Scientist: The target is a DUF5675 domain-containing protein from Vibrio: MKKLDEVKLNLNRTKQMGETTLGKLTIEGVSKSWFVLEPAGPDSITENSDKRIKAGSYRLLPYSSPKYPNVYELQNVPGRTFILIHAGNYHKDTLGCLMPGKIWGSVAKSQYYVGNSKSALKEIFSEIVNYKKITIVISNQLEEQQ

The starting design is a 67-residue minibinder: DAFEFVKHIFDDDDGNPQVAPISPADAEQRIADVERGEMTYQGQPIAQLSPELKEAFLRYYRERRAQ

In silico complex, binder last:
């Protein structure tokens, strides 16, 4: 099967509560959108911190391990390694990774969560798998906190 | 079925947690959060959802509390 040239994903971080960041993910040319859960800011270049990665543009490459089979890994993330897009519902399930979902919610005033994360992951990956170059652009568009 | 809908939020199609199972202590806290109107779904307090959907969330956590 012939692969297409390139695709761009856009993750717009729009909300933060407690130790979590919630954003909206879109893919160029795709009408669907998804939610993405990350740790809270500020953006961090510290390995294994419980903070979100630096906003920026990152290449995605396939990654697979027994714990995280058949996912994608963000490349060249400043100060960070093994930043994956993988399934999860709560930020404690990751150290800086991106957890997509089809629904979102909140718990008290302490965190956001996502749901249908495996389904969201499958949908996102099905849209990008046939591209030679896959790039995610992460932008901070957080509402001002008073 | 409202309960199956809630299960798919947090579990996969085979009934397994998507990453790790919620602990009984955390499940107890989520029950309290739902009843106090402090847990939301899509921006709305779960306590203010339809009775069927609210009870589905409570049932999900009560089952995990018992494990």
């Amino acid at each position: 099967m012939k692969k297409l040239d390139e695709v761009k994903l856009n993750l717009n971080r729009t909300k933060q509560m407690g130790e979590t960041t919630l954003g909206k993910l879109t893919i160029e040319g795709v009408s669907k959108s998804w939610f993405v859960l990350e740790p809270a800011g500020p953006d961090s270049i510290t390995e294994n911190s419980d903070k979100r990665i630096k906003a920026g543009s990152y290449r995605l490459l396939p990654y697979s391990s027994p714990k995280y089979p058949n996912v994608y890994e963000l490349q060249n993330v400043p100060g960070r390694t093994f930043i994956l897009i993988h399934a999860g519902n709560y930020h404690k399930d990751t150290l800086g990774c991106l957890m997509p979902g089809k629904i979102w919610g909140s718990v008290a005033k302490s965190q956001y969560y996502v749901g249908n994360s495996k389904s969201a992951l499958k949908e996102i990956f099905s849209e990008i798998v046939n591209y030679k170059k896959i790039t995610i652009v992460i932008s901070n568009q957080l509402e001002e906190q008073q | 079925d409202a309960f199956e809908f809630v299960k798919h939020i947090f579990d996969d199609d085979d009934g397994n947690p998507q990453v790790a199972p919620i602990s009984p202590a955390d499940a107890e806290q989520r029950i309290a959060d739902v009843e106090r109107g402090e847990m939301t779904y899509q921006g709305q307090p779960i306590a203010q959802l339809s009775p069927e959907l609210k009870e589905a969330f409570l049932r999900y956590y009560r089952e995990r509390r018992a494990q």

How does it sit?

Colleague: All structures and binding effects here are computational predictions, with no experimental measurements behind them. Binder residues 38 to 42, a short strand and its flanking loops, hydrogen-bond along the target's W104 to A108. The binder's first helix rests I9 against target I103, and F10 against N89 and Y113. Binder D12 and D26 form salt bridges with target K118 and K92.

Scientist: If I9Q and R30Y go into the binder, is the complex more or less stable?

Colleague: Less stable, by prediction. In the second helix, Y30 keeps arginine's contact with target V107 and adds Y90 and Q111. But Q9 leaves target I103, and losing that hydrophobic pairing may outweigh the gains. The starting design remains the running best.

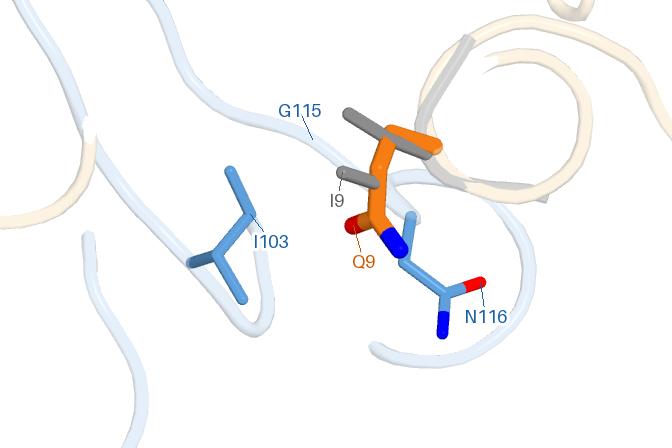
I9Q near target I103, G115 and N116, with the old side chain gray, the new one orange and target residues blue. Only one of the repeated predictions is pictured each time, with dashes for its possible hydrogen bonds; the text counts only contacts that most of the models share.

Scientist: After R30M and Y41F, how well does it bind?

Colleague: Probably less well. M30 touches target Y90 as well as V107, and F41, on the strand, meets I103 as tyrosine does. These contacts don't explain the decline.

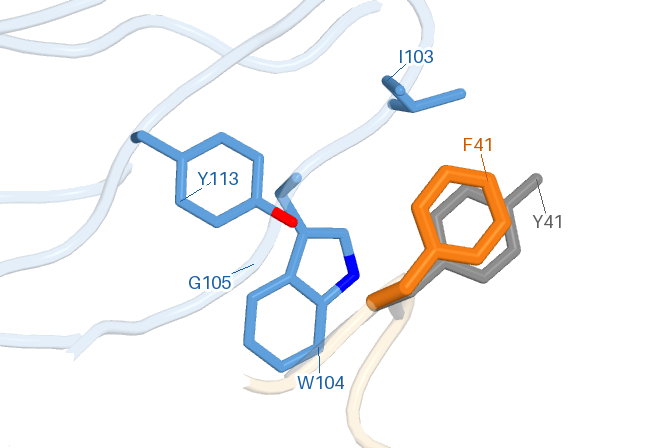
Y41F beside target I103, W104, G105 and Y113.

Scientist: Should I expect F10M and R30H to leave binding intact, or change it?

Colleague: Expect a change for the worse. Both keep their target partners and add Y90, while binder D12 loses its salt bridge. Flexible methionine may fit against target Y113 less snugly than a flat ring, though either swap could be responsible.

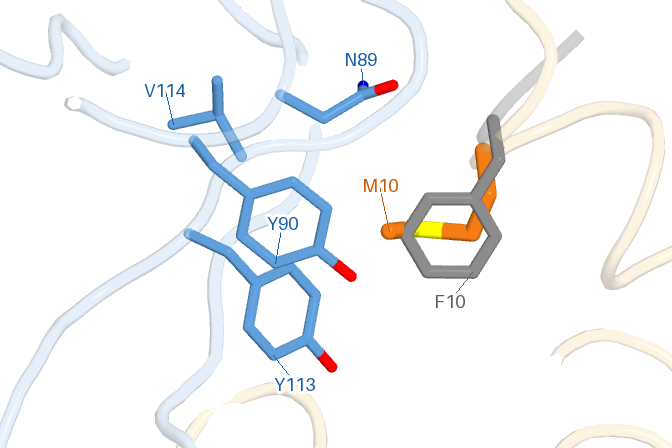
F10M among target N89, Y90, Y113 and V114.

Scientist: Would you expect R30E and Q42R to destabilise the complex?

Colleague: Yes, likely by a lot. E30 gains a hydrogen bond to the target's A108 backbone. However, R42 keeps only the backbone pairing with target W104, losing the bonds glutamine's amide makes there. That loss plausibly matters, and the D12 salt bridge goes too.

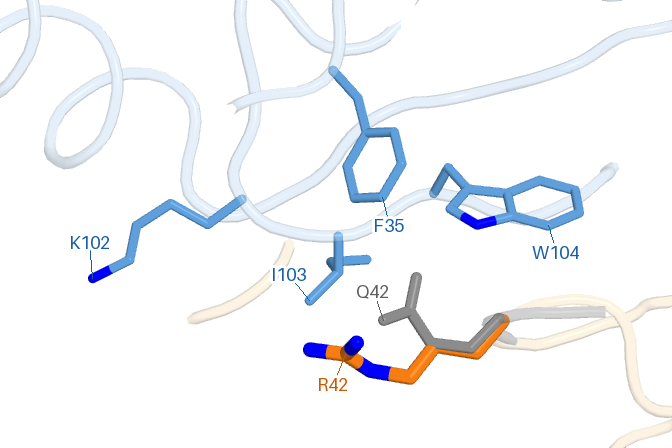
Q42R near target F35, K102, I103 and W104.

Scientist: With R30G and E38G, is the complex more or less stable?

Colleague: Far less stable in the prediction, which finds no reliable placement for the binder. R30 normally lies against target V107, and E38 against A108. Glycine removes those side chains and may loosen both the helix and the approach to the strand.

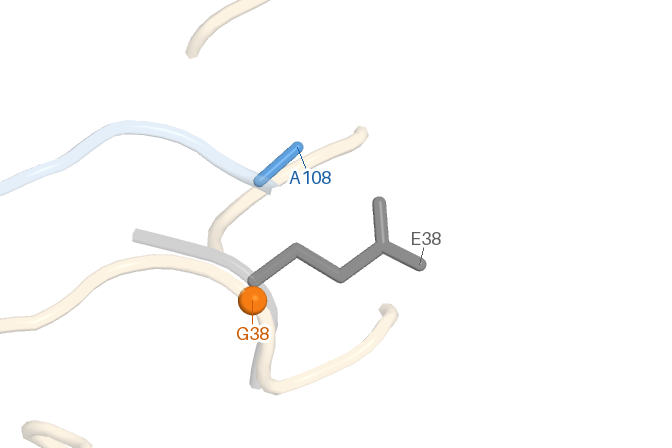
E38G next to target A108.

Scientist: How well does a variant with M39N and Y41V bind?

Colleague: Probably less well than the running best. N39 keeps target V107 and bonds to the A108 backbone, but loses Y113. V41 only grazes target I103. Both shorter side chains appear to leave hydrophobic surface uncovered.

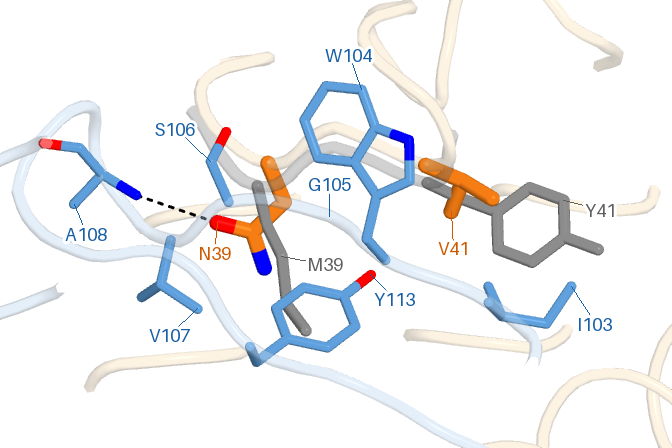
M39N and Y41V facing target I103 through A108, and Y113.

Scientist: Do I9H and T40Q leave binding intact?

Colleague: No, predicted binding is much worse, and the binder's position becomes uncertain. T40 normally bonds to target S106 through both backbone and hydroxyl, an arrangement longer glutamine may be unable to copy. Histidine also puts a polar ring where I9 meets target I103.

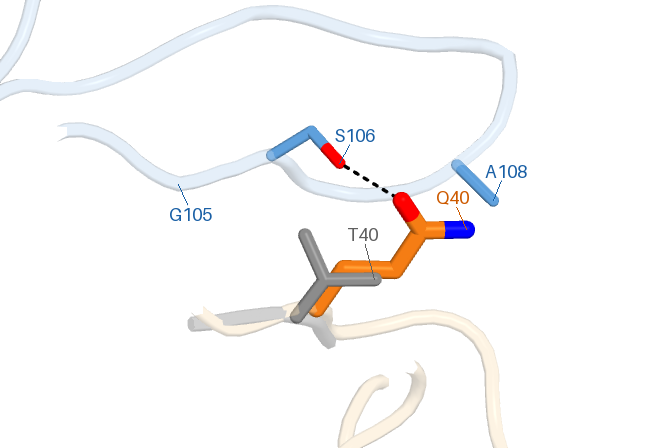
T40Q beside target G105, S106 and A108.

Scientist: Would H8Y and M39Q destabilise the complex?

Colleague: Yes, that is the prediction. Y8, in the first helix, keeps the backbone bond to target N116 and adds a hydrogen bond to S119. Q39 loses target Y113, as asparagine does, suggesting that a polar amide substitutes poorly for methionine. The D12 salt bridge also disappears.

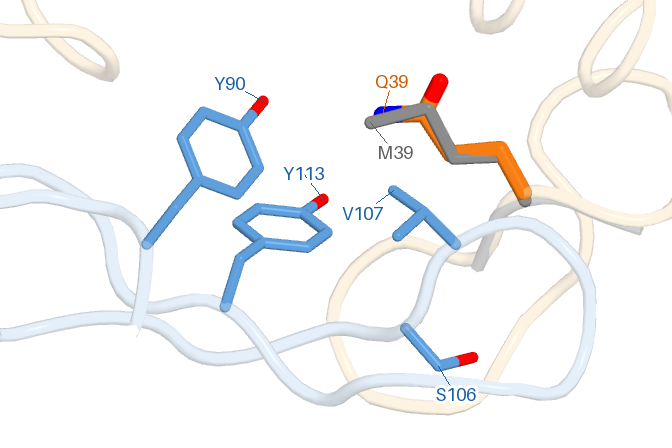
Q39, from the M39Q swap, near target Y90, S106, V107 and Y113.

Scientist: If Q42S and Y61I go in, is the complex more or less stable?

Colleague: Likely less stable. Serine keeps the backbone pairing with target W104, but loses glutamine's side-chain bonds and its I103 contact, presumably for lack of reach. In the third helix, Y61 merely brushes target Y90, and isoleucine makes no lasting contact.

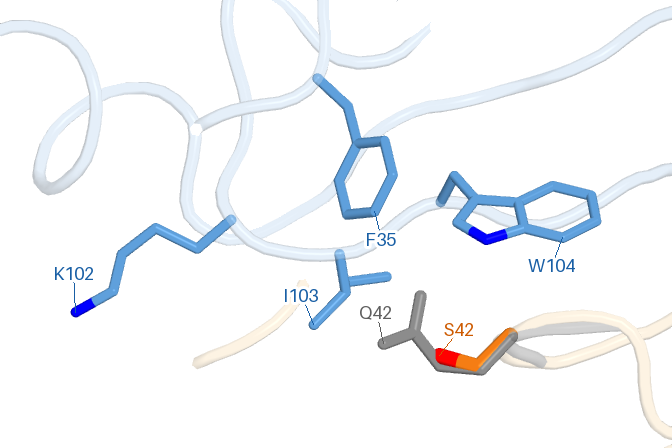
Q42S near target F35, K102, I103 and W104.

Scientist: After F10N and Y61D, how well does it bind?

Colleague: Probably far less well. N10 loses target Y113 and hardly reaches N89, while D61 stays clear of the target. Replacing two rings with small polar groups may strip hydrophobic contact from the interface and from within the binder.

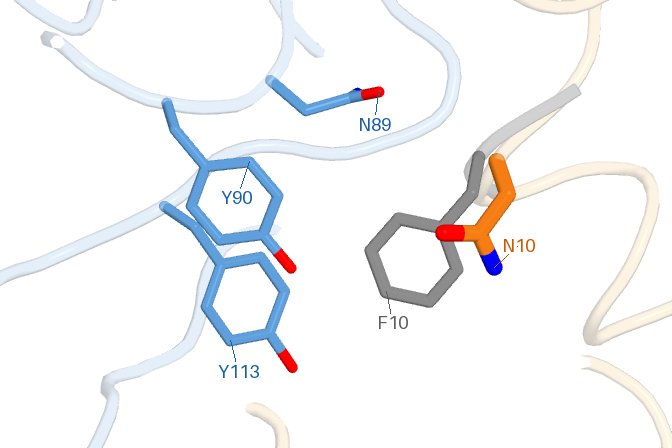
F10N with target N89, Y90 and Y113.

Scientist: Should I expect T40Y and G43W to change binding?

Colleague: Yes, expect it to be much worse, with no dependable binding arrangement. Tyrosine replaces the small residue bonded to target S106, and tryptophan replaces a loop glycine that skims W104. Crowding is plausible, but there is no trustworthy structure to confirm it.

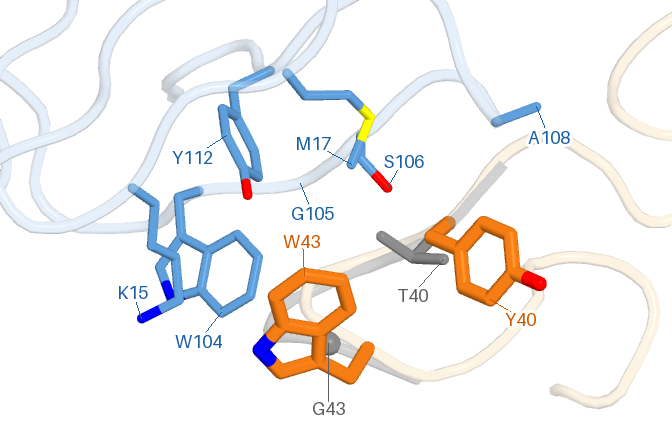
T40Y and G43W with target K15, M17, W104, G105, S106, A108 and Y112.

Scientist: Would you expect E38F and M39Y to destabilise the complex?

Colleague: Yes, it is likely destabilised. F38 retains the backbone bond to target A108 but no longer nestles against it, and the D12 salt bridge is lost. Y39 keeps both V107 and Y113, so preserving those contacts does not guarantee an equally good variant.

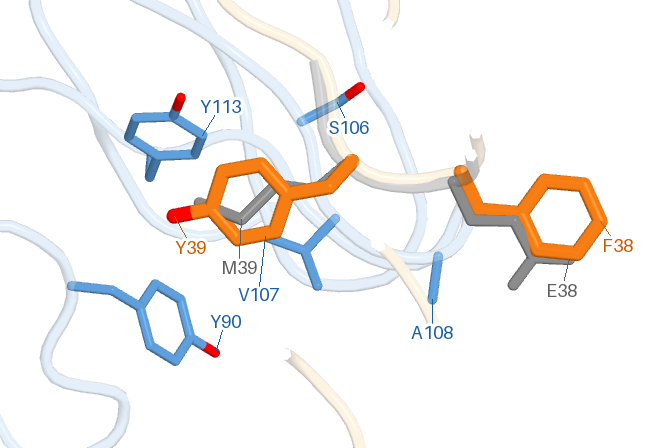
M39Y and E38F near target Y90, S106, V107, A108 and Y113.

Scientist: With Y41I and F57K, is the complex more or less stable?

Colleague: Predicted to be far less stable, and the binder cannot be placed with confidence. Isoleucine removes the ring lying on target I103. F57, in the third helix, has no consistent target partner, so a charged lysine there may act by disturbing the binder's own fold.

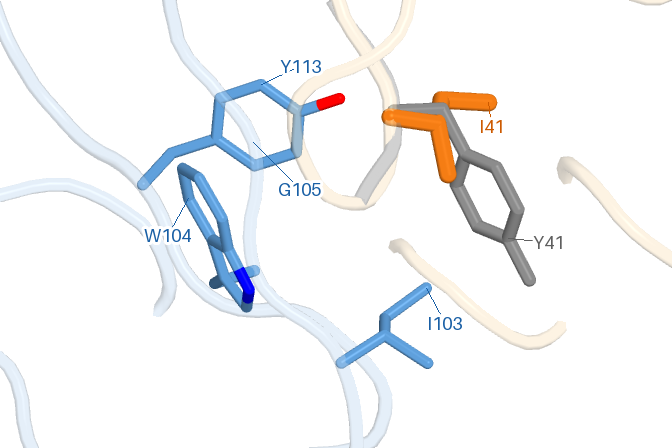
Y41I beside target I103, W104, G105 and Y113.

Scientist: After V19L and R30F, how well does it bind?

Colleague: Probably better, and this variant becomes the running best. L19, in a loop, keeps target D93 but leaves G88. F30 adds target Y90 to its V107 contact, and binder F10 also reaches Y90. Binder D11 bonds to the backbone of target S117 and K118 as the D12 salt bridge goes.

A nonpolar ring may suit the Y90 and V107 surface. Still, tyrosine, methionine and histidine at 30 also reach Y90 in poorer variants, so that contact alone cannot explain the gain, and L19 may contribute.

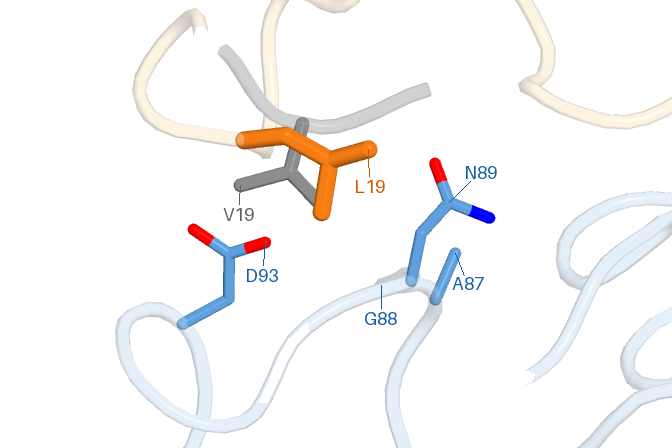
V19L near target A87, G88, N89 and D93.

Scientist: Do D33Y and Y41F, added to that, leave binding intact or change it?

Colleague: They are predicted to change it for the better, so both are carried forward. In the second helix, Y33 extends aspartate's contact with target V107 to A108, and a ring plausibly suits those nonpolar residues better than a charge. F41 keeps target I103. The D12 salt bridge returns as D11 lets go. Y41F also appears in a poorer variant with R30M, so its own effect is unresolved.

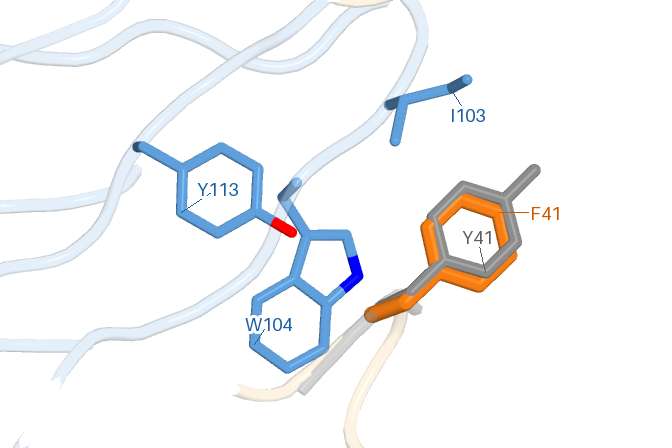
Y41F against target I103, W104 and Y113.

Scientist: Would D26Y and T40N destabilise that complex?

Colleague: Yes, most likely, so neither is kept. Y26, in the second helix, touches target Y90 and K92 and bonds to Q111, but gives up the K92 salt bridge. N40 keeps the strand pairing but loses threonine's side-chain bond to the target's S106 backbone. Either loss could be the cause.

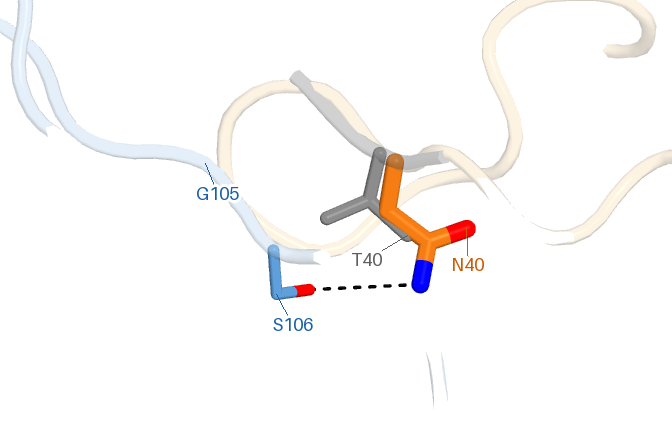
T40N beside target G105 and S106.

Scientist: Which design is best overall?

Colleague: The one carrying V19L, R30F, D33Y and Y41F, predicted to bind far better than the start, with a confidently modelled interface: DAFEFVKHIFDDDDGNPQLAPISPADAEQFIAYVERGEMTFQGQPIAQLSPELKEAFLRYYRERRAQ

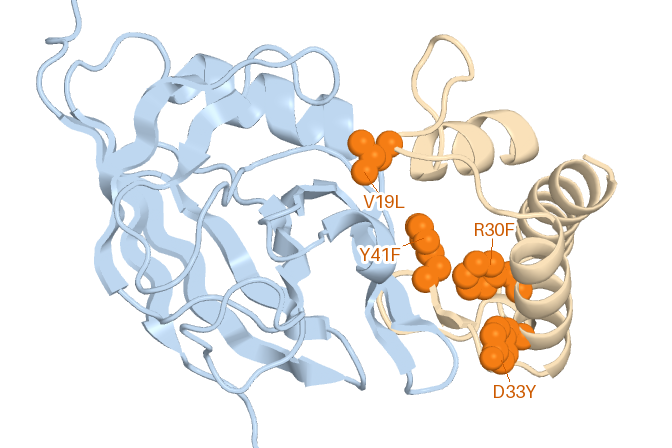
The final complex, with the target pale blue, the binder pale orange and the side chains that differ from the start as orange spheres.

Scientist: So what does this target want from a binder?

Colleague: The predictions favor a short strand paired along target W104 to A108. Binder T40 offers a compact hydroxyl to S106, and Q42 an amide that reaches W104. Around them, nonpolar side chains cover the target: I9 and a ring at 41 on I103, M39 on V107 and Y113, and F10 on N89, Y90 and Y113. The favored design adds F30 and Y33 over Y90, V107 and A108, with L19 beside D93. It retains acids at 12 and 26 opposite the target's lysines, though one improved variant manages without the D12 bridge.

The predictions disfavor variants with polar residues at 9, 10 or 39, larger ones at 40 or 43, branched ones replacing the ring at 41, or serine or arginine at 42. Glycines at 30 and 38 and a charge at 57 also feature in poor variants. Because the swaps come in pairs, each positional preference remains an inference.